Scientist: The target is a DUF4783 domain-containing protein from Aureispira, with this sequence: MKTLLLLLVATTLYGQPDFKSVISAIKAGNTAGIGAYMDANVEVTVGDKDGIYAKSKAISVVSDFFKEHIPSNCSLVHSGAARDEASYYCIGNLSAKGAQYRVYIFFKKVGGTYLIQEMRFEKE

The starting binder is: MKKEEEKEKKLKTALKDFKIIVRMFEKHNKDKNFSKEELKEELEEFLKGSEDYDLIKSFLEFFIEENQ

Modelled complex:
Amino acid sequence: MKTLLLLLVATTLYGQPDFKSVISAIKAGNTAGIGAYMDANVEVTVGDKDGIYAKSKAISVVSDFFKEHIPSNCSLVHSGAARDEASYYCIGNLSAKGAQYRVYIFFKKVGGTYLIQEMRFEKE
Amino acid sequence: MKKEEEKEKKLKTALKDFKIIVRMFEKHNKDKNFSKEELKEELEEFLKGSEDYDLIKSFLEFFIEENQ
Repeated sequence: MKTLLLLLVATTLYGQPDFKSVISAIKAGNTAGIGAYMDANVEVTVGDKDGIYAKSKAISVVSDFFKEHIPSNCSLVHSGAARDEASYYCIGNLSAKGAQYRVYIFFKKVGGTYLIQEMRFEKE
Repeated sequence: MKKEEEKEKKLKTALKDFKIIVRMFEKHNKDKNFSKEELKEELEEFLKGSEDYDLIKSFLEFFIEENQ
């Protein structure tokens, strides 16, 4: 009984990106946790940096930003799905070292998993 | 007075958000080669889940034209 219930919950989680885990990782400054959801190449825009990076470099870019702007809170604002469910986005509010940022994350379905294609951190 | 300022701020935030999301959608779906009308239909679906959609839906064509 309990095992069947867990399986039902697990199948709903595969139907969209794990927005809550990504937002929690941002809130914690856990860039390795964010990296678990990145594609092989990710576009990152933060501060004066804007580029398409291999995953390890993208993690490093976000980590450097969090070292200068330590996150204290991050919350999900809303999200949306493409008609074919192959693309999703979410928007978050990030509080970091007394500044507010709007976070934009774009996901695509790659091999049955939703992976981050782009992240933007826009100062409010 | 305070309600009007709050509505204006909400609209400005929604317009910025959706301009960015439209740009991301077009960038990461270039391989689909959507016509202008197809792109509008896809973006209407992509954005309709937002509670701010009614405020900004008339700007959707403008966002599409800006990125064309």

Colleague: All the structures and binding outcomes we discuss are computed predictions, not measurements.

Scientist: If the binder's glutamate 45 changes to aspartate, is it predicted to become less sticky toward the target?

Colleague: Yes, less sticky. Glu45, in the binder's second helix, rests against target Arg83, whereas aspartate keeps the charge but hardly reaches it. Binder Phe46 also loses contact with target Ser87. The looser fit may explain the loss, and the starting binder remains the working design.

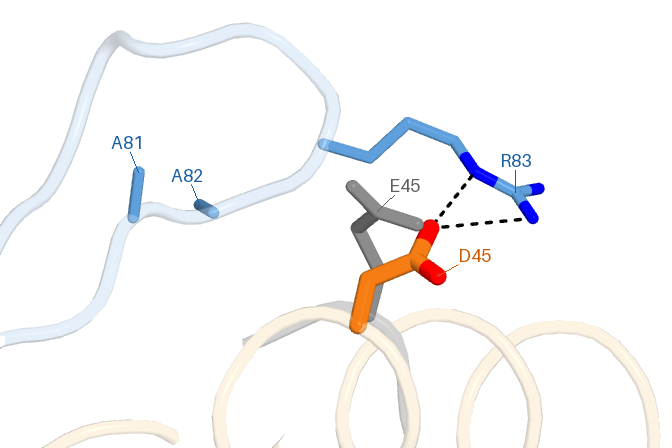
Glutamate 45 to aspartate, with the old side chain gray, the new one orange, and target Ala81, Ala82 and Arg83 blue. Each close-up shows one of several predicted models, with close polar atoms joined by dashes; the text follows the consensus of the predictions, so the two can differ.

Scientist: Tell me whether isoleucine 20 to arginine, with histidine 28 to asparagine, affects predicted binding.

Colleague: It seems to: binding weakens, so neither is kept. In the first helix, Arg20 forms a salt bridge with target Glu122 but brings its positive charge near target Arg120. The smaller Asn28 loses histidine's contact with target Gln117 and hydrogen bond to Glu118. Either change could be responsible.

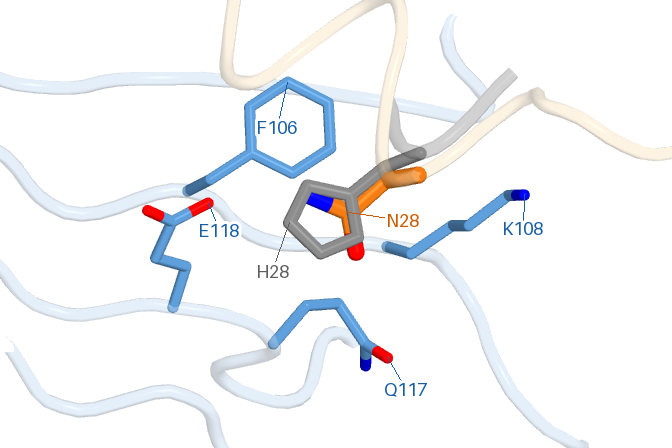
Histidine 28 to asparagine, beside target Phe106, Lys108, Gln117 and Glu118.

Scientist: How would you classify the predicted effect on binding of lysine 32 to phenylalanine with glutamate 42 to aspartate?

Colleague: Decreased, and both are dropped. In a binder loop, Phe32 lies against target Arg83 and Asp84 but cannot make lysine's salt bridge to Asp84. Binder Asp42 still pairs with the charge of Arg83, without glutamate's close packing. The new aromatic contacts apparently fail to cover these losses.

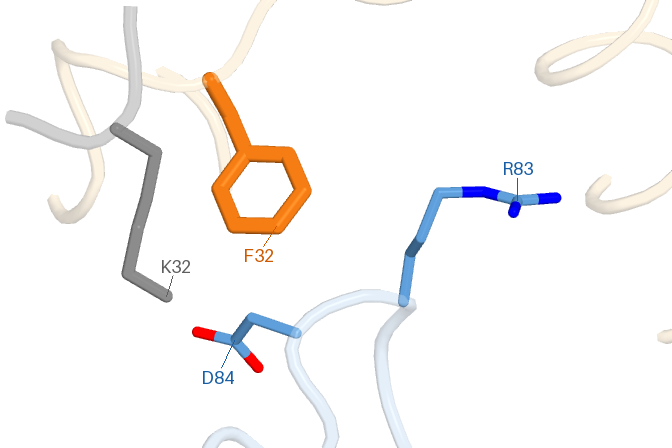
Lysine 32 to phenylalanine, near target Arg83 and Asp84.

Scientist: True or false: the glutamate 45 to threonine variant is predicted to bind less tightly than the working design.

Colleague: True, it binds less tightly, so glutamate stays. Threonine still touches target Arg83, and binder Glu42 even gains a hydrogen bond to that residue's backbone. The contacts don't explain this result.

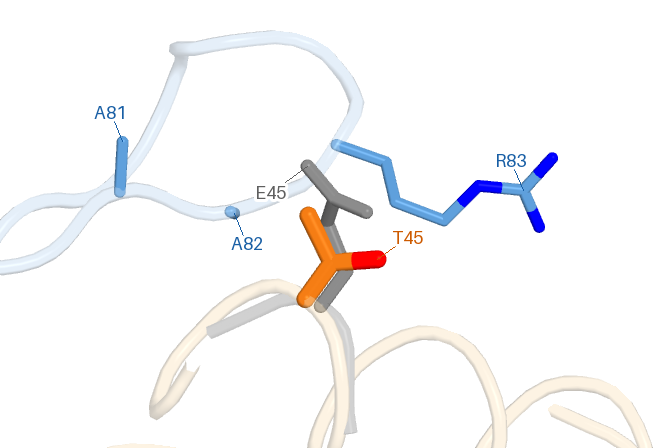
Glutamate 45 to threonine, with target Ala81, Ala82 and Arg83.

Scientist: Does predicted binding survive phenylalanine 46 to isoleucine and serine 50 to threonine intact?

Colleague: No, it weakens, and neither carries forward. Phe46, in the second helix, covers target Gly80 through Ala82, Ser87 through Tyr89, and Phe106. Isoleucine retains only Ala82 and Tyr89, adding a backbone hydrogen bond to the latter. Binder Thr50 only grazes target His78, where serine sat closely. Reduced coverage at either position is a plausible cause.

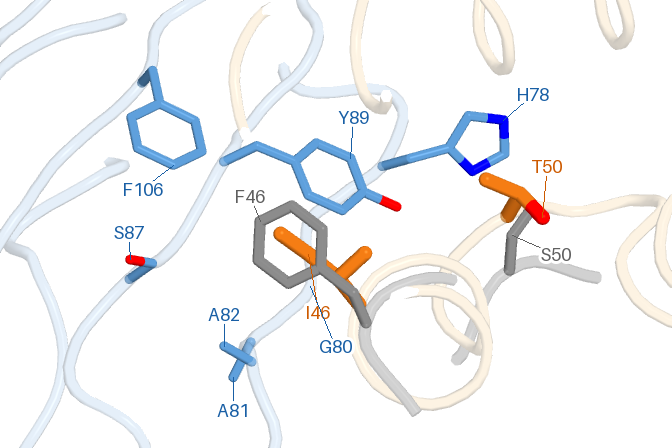
Phenylalanine 46 to isoleucine and serine 50 to threonine, with target residues including His78, Ala82 and Tyr89.

Scientist: Is the phenylalanine 46 to histidine variant modelled as a stronger or weaker binder than the working design?

Colleague: Far weaker, so it is discarded. Histidine finds no stable contact, the binder shifts, and its Lys32 loses the salt bridge to target Asp84. A polar ring probably suits this largely nonpolar patch poorly.

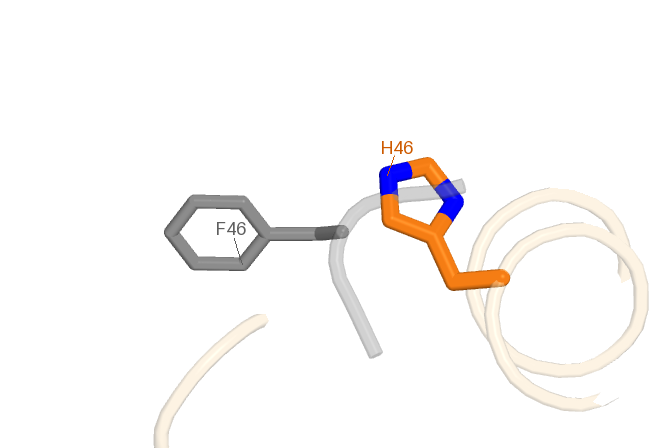
Phenylalanine 46 to histidine, with the old binder laid onto the new pose.

Scientist: With isoleucine 20 to tryptophan, is the binder expected to become less sticky?

Colleague: No, about equally sticky, so Ile20 stays. Both touch target Tyr104, but tryptophan trades target Arg120 and Glu122 for Tyr89, Ile105 and Phe106. Binder Met24 and His28 give up some contacts, so the gains and losses from the large ring may cancel.

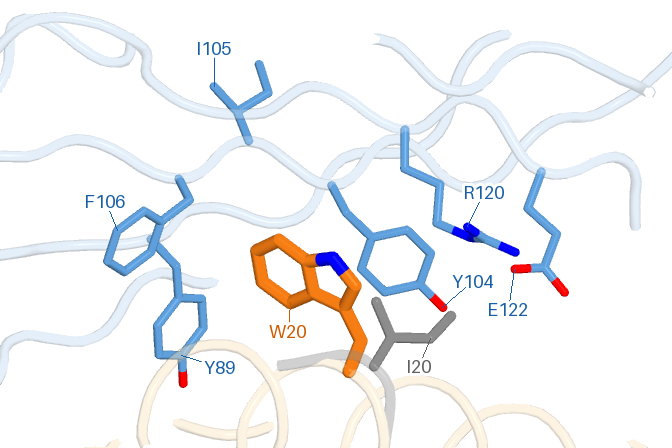
Isoleucine 20 to tryptophan, with target residues including Tyr89, Tyr104, Phe106 and Glu122.

Scientist: Does glutamate 41 to tryptophan affect how the binder binds?

Colleague: It seems to: predicted binding weakens, and the change is dropped. Glu41, in the second helix, only brushes target Arg83, while tryptophan settles against Ala82 and Arg83. However, binder Glu45 loses Arg83, and binder Phe46 loses target Gly80 and Ala81. The added bulk may unseat its neighbours.

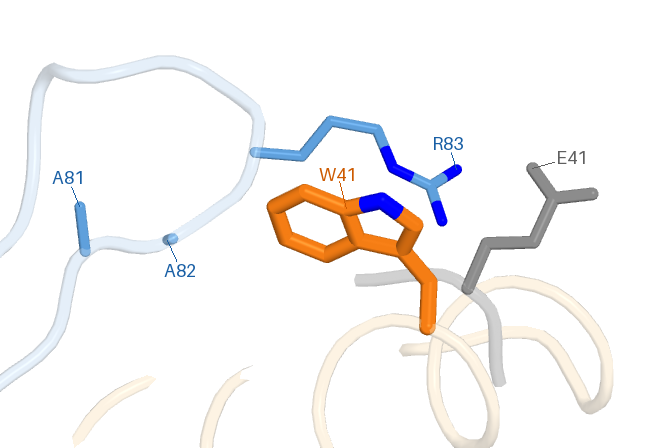
Glutamate 41 to tryptophan near target Ala81, Ala82 and Arg83, with the old binder laid onto the new pose.

Scientist: Is computed binding increased, decreased or unchanged by isoleucine 20 to aspartate with methionine 24 to tyrosine?

Colleague: Decreased, so neither stays. Binder Asp20 hydrogen bonds to target Tyr104 but sits near the similarly negative Glu122. Binder Tyr24 keeps target Phe106 and Glu118 while losing methionine's contact with Tyr104, and the binder shifts. Charge repulsion, the stiffer ring or both could be at fault.

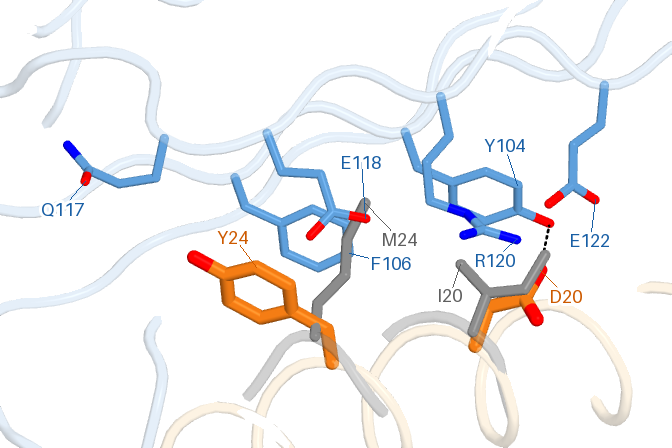
Isoleucine 20 to aspartate and methionine 24 to tyrosine, with target residues including Tyr104, Phe106, Glu118 and Glu122.

Scientist: True or false: glutamate 45 to serine with serine 50 to arginine gives looser predicted binding than the working design.

Colleague: False; it binds more tightly, and this becomes the working design. Binder Ser45 still touches target Arg83 and hydrogen bonds to the backbone of Ala81, which also bonds to the backbone of binder Phe46. A small side chain may let the chains approach. Binder Arg50 adds a hydrogen bond to target His78, despite the positive Arg102 nearby. Neither change can be credited alone.

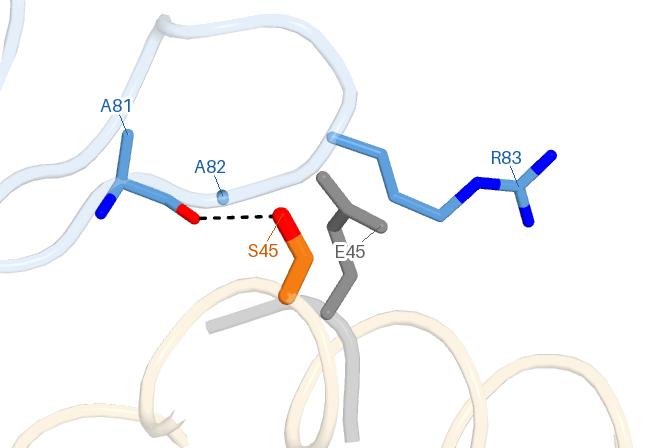
Glutamate 45 to serine, with target Ala81, Ala82 and Arg83.

Scientist: Does modelled binding come through isoleucine 21 to tyrosine and glutamate 51 to threonine intact?

Colleague: No, it weakens, so both are left behind. Tyr21, in the first helix, keeps target Tyr89 and adds Ala82, while Thr51, in a binder loop, loses a faint contact with target His78. The backbone bond between binder Phe46 and target Ala81 disappears, perhaps because tyrosine crowds that area.

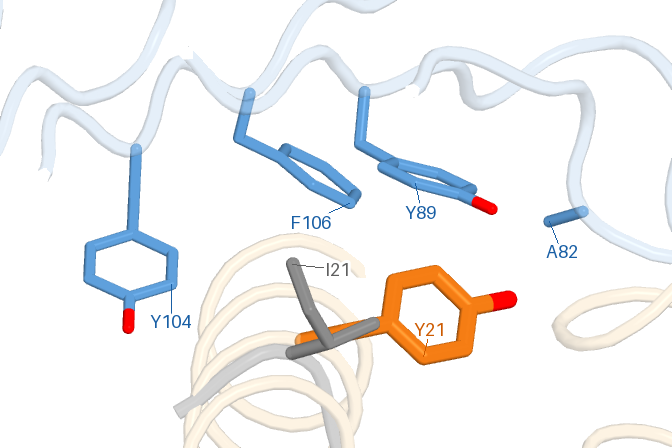
Isoleucine 21 to tyrosine, near target Ala82, Tyr89, Tyr104 and Phe106.

Scientist: Do threonine 13 to tryptophan and glutamate 42 to tyrosine together make a stronger or weaker binder?

Colleague: Weaker, by prediction, and the working design stands. Trp13, in the first helix, keeps target Arg102 and reaches Glu124. Binder Tyr42 hydrogen bonds to target Asp84 but gives up glutamate's packing and hydrogen bond with Arg83, which binder Glu41 also leaves. Losing that hold may outweigh the gains.

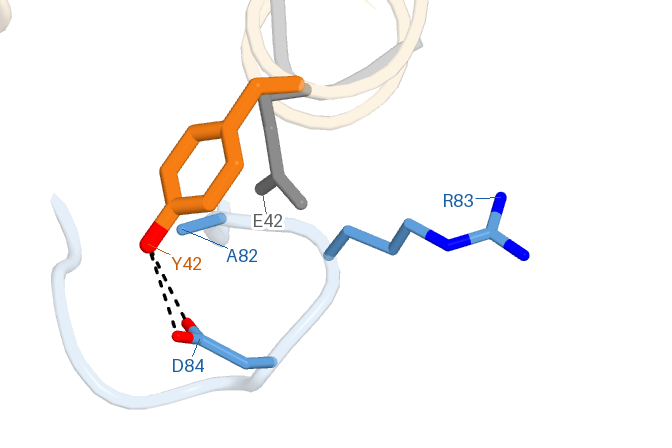
Glutamate 42 to tyrosine, beside target Ala82, Arg83 and Asp84.

Scientist: With aspartate 17 to tryptophan and methionine 24 to lysine, is the binder predicted to become less sticky?

Colleague: Yes, far less sticky, and neither is kept. The variant cannot be placed reliably on the target, so its contacts are unknown. Binder Asp17 had a salt bridge to target Arg102 and a hydrogen bond to Tyr104, while binder Met24 lay against target Tyr104, Phe106 and Glu118. Removing a charge pair while putting charge into an aromatic patch plausibly undermines the first helix's grip.

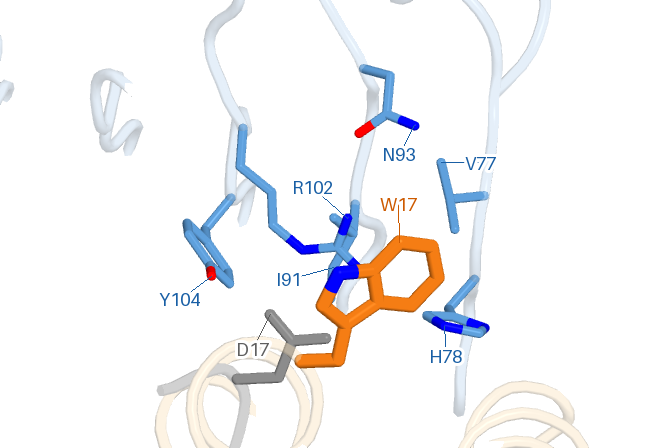
Aspartate 17 to tryptophan near target Ile91, Arg102 and Tyr104, with the variant laid onto the earlier design's pose.

Scientist: Tell me whether phenylalanine 46 to methionine affects binding.

Colleague: It seems to: predicted binding improves, and Met46 joins the working design. It covers less than phenylalanine but keeps target Ala81, Ala82 and Tyr89, including the backbone bond to Ala81. Binder Phe25 now meets target Ser87 and Phe106, and binder Ser45 reaches Ala82. A flexible, nonpolar chain may allow its neighbours to fit better.

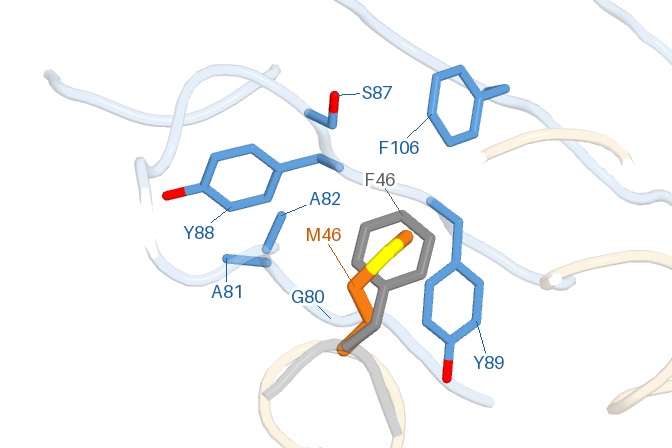
Phenylalanine 46 to methionine, with target residues including Ala81, Ala82, Tyr89 and Phe106.

Scientist: How would you classify the effect of isoleucine 21 to glutamine on predicted binding?

Colleague: Decreased, so Ile21 stays. Glutamine keeps the contact with target Tyr89 and adds a hydrogen bond to it. That bond may not repay the cost of drawing a polar amide out of water.

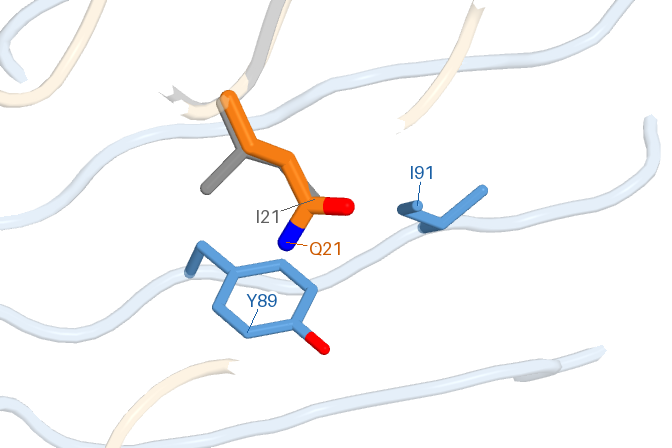
Isoleucine 21 to glutamine, near target Tyr89 and Ile91.

Scientist: True or false: the isoleucine 20 to valine variant binds less tightly than the working design.

Colleague: False; predicted binding is roughly equal, and isoleucine is retained. The shorter valine loses target Glu122 but keeps Tyr104, suggesting that nonpolar contact with the ring matters more.

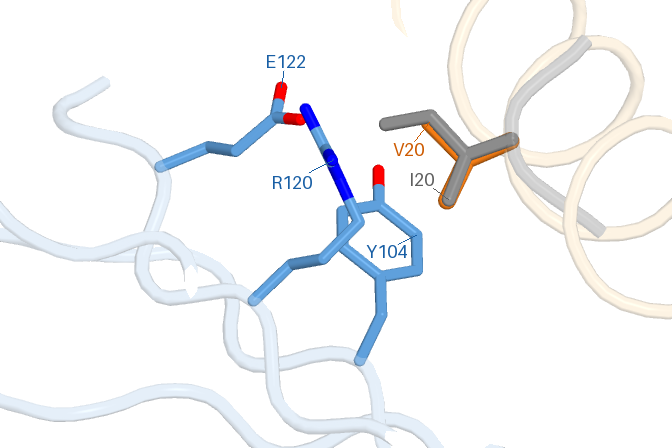
Isoleucine 20 to valine, with target Tyr104, Arg120 and Glu122.

Scientist: Does predicted binding survive glutamate 41 to leucine and glutamate 42 to leucine intact?

Colleague: No, it weakens greatly, so both glutamates stay. Binder Glu41 had a salt bridge to target Arg83, and Glu42 a hydrogen bond to its backbone. Leucine side chains can make neither: Leu41 has no lasting contact, and Leu42 merely skims target Ala81, Ala82 and Tyr89. Binder Ser45 also loses its bond to Ala81. This target loop appears to need polar partners.

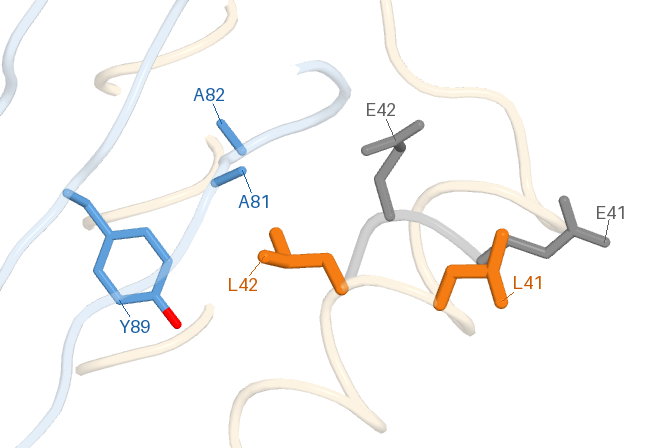
Glutamates 41 and 42 to leucine near target Ala81, Ala82 and Tyr89, with the old binder laid onto the new pose.

Scientist: Is the threonine 13 to glutamine variant predicted to be stronger or weaker than the working design?

Colleague: Neither, about on par with it, so Thr13 stays. Both side chains lean on target Arg102, and the longer amide seems to add nothing.

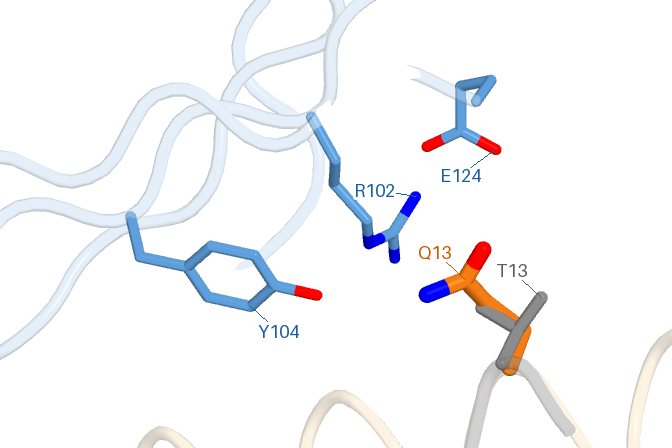
Threonine 13 to glutamine, near target Arg102, Tyr104 and Glu124.

Scientist: Which design is best overall?

Colleague: The one carrying glutamate 45 to serine, phenylalanine 46 to methionine and serine 50 to arginine. It is predicted to bind better than the start, with a confidently modelled interface. Its sequence is: MKKEEEKEKKLKTALKDFKIIVRMFEKHNKDKNFSKEELKEELESMLKGREDYDLIKSFLEFFIEENQ

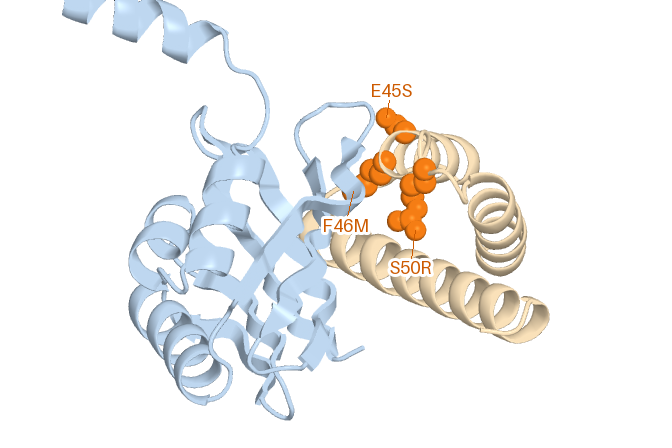
The final complex, with the target pale blue, the binder pale orange and the side chains that differ from the start as orange spheres.

Scientist: What does this target want from a binder?

Colleague: The predictions favor a first helix that lays nonpolar side chains at positions 20, 21, 24 and 25 across the target's strand residues Tyr89, Tyr104 and Phe106. Polar partners flank them: binder Asp17 for target Arg102 and Tyr104, binder Lys27 for target Glu43 and Glu118, and binder His28 for target Glu118. Position 20 tolerates smaller or larger nonpolar residues, and position 13 accepts glutamine.

On the second helix, they favor glutamates at 41 and 42 for target Arg83, and flexible, nonpolar methionine at 46 against target Ala81, Ala82 and Tyr89. Serine at 45, bonding to the target backbone, is favored together with arginine at loop position 50, beside target His78.

They argue against histidine at 46, glutamine at 21, aspartate or threonine at 45, tryptophan at 41, and making 41 and 42 nonpolar together. Charges at 20 or 24 and replacing Asp17 also look risky, though that evidence comes from paired changes. Several variants gain contacts yet lose predicted affinity, so weigh each new contact against what it displaces.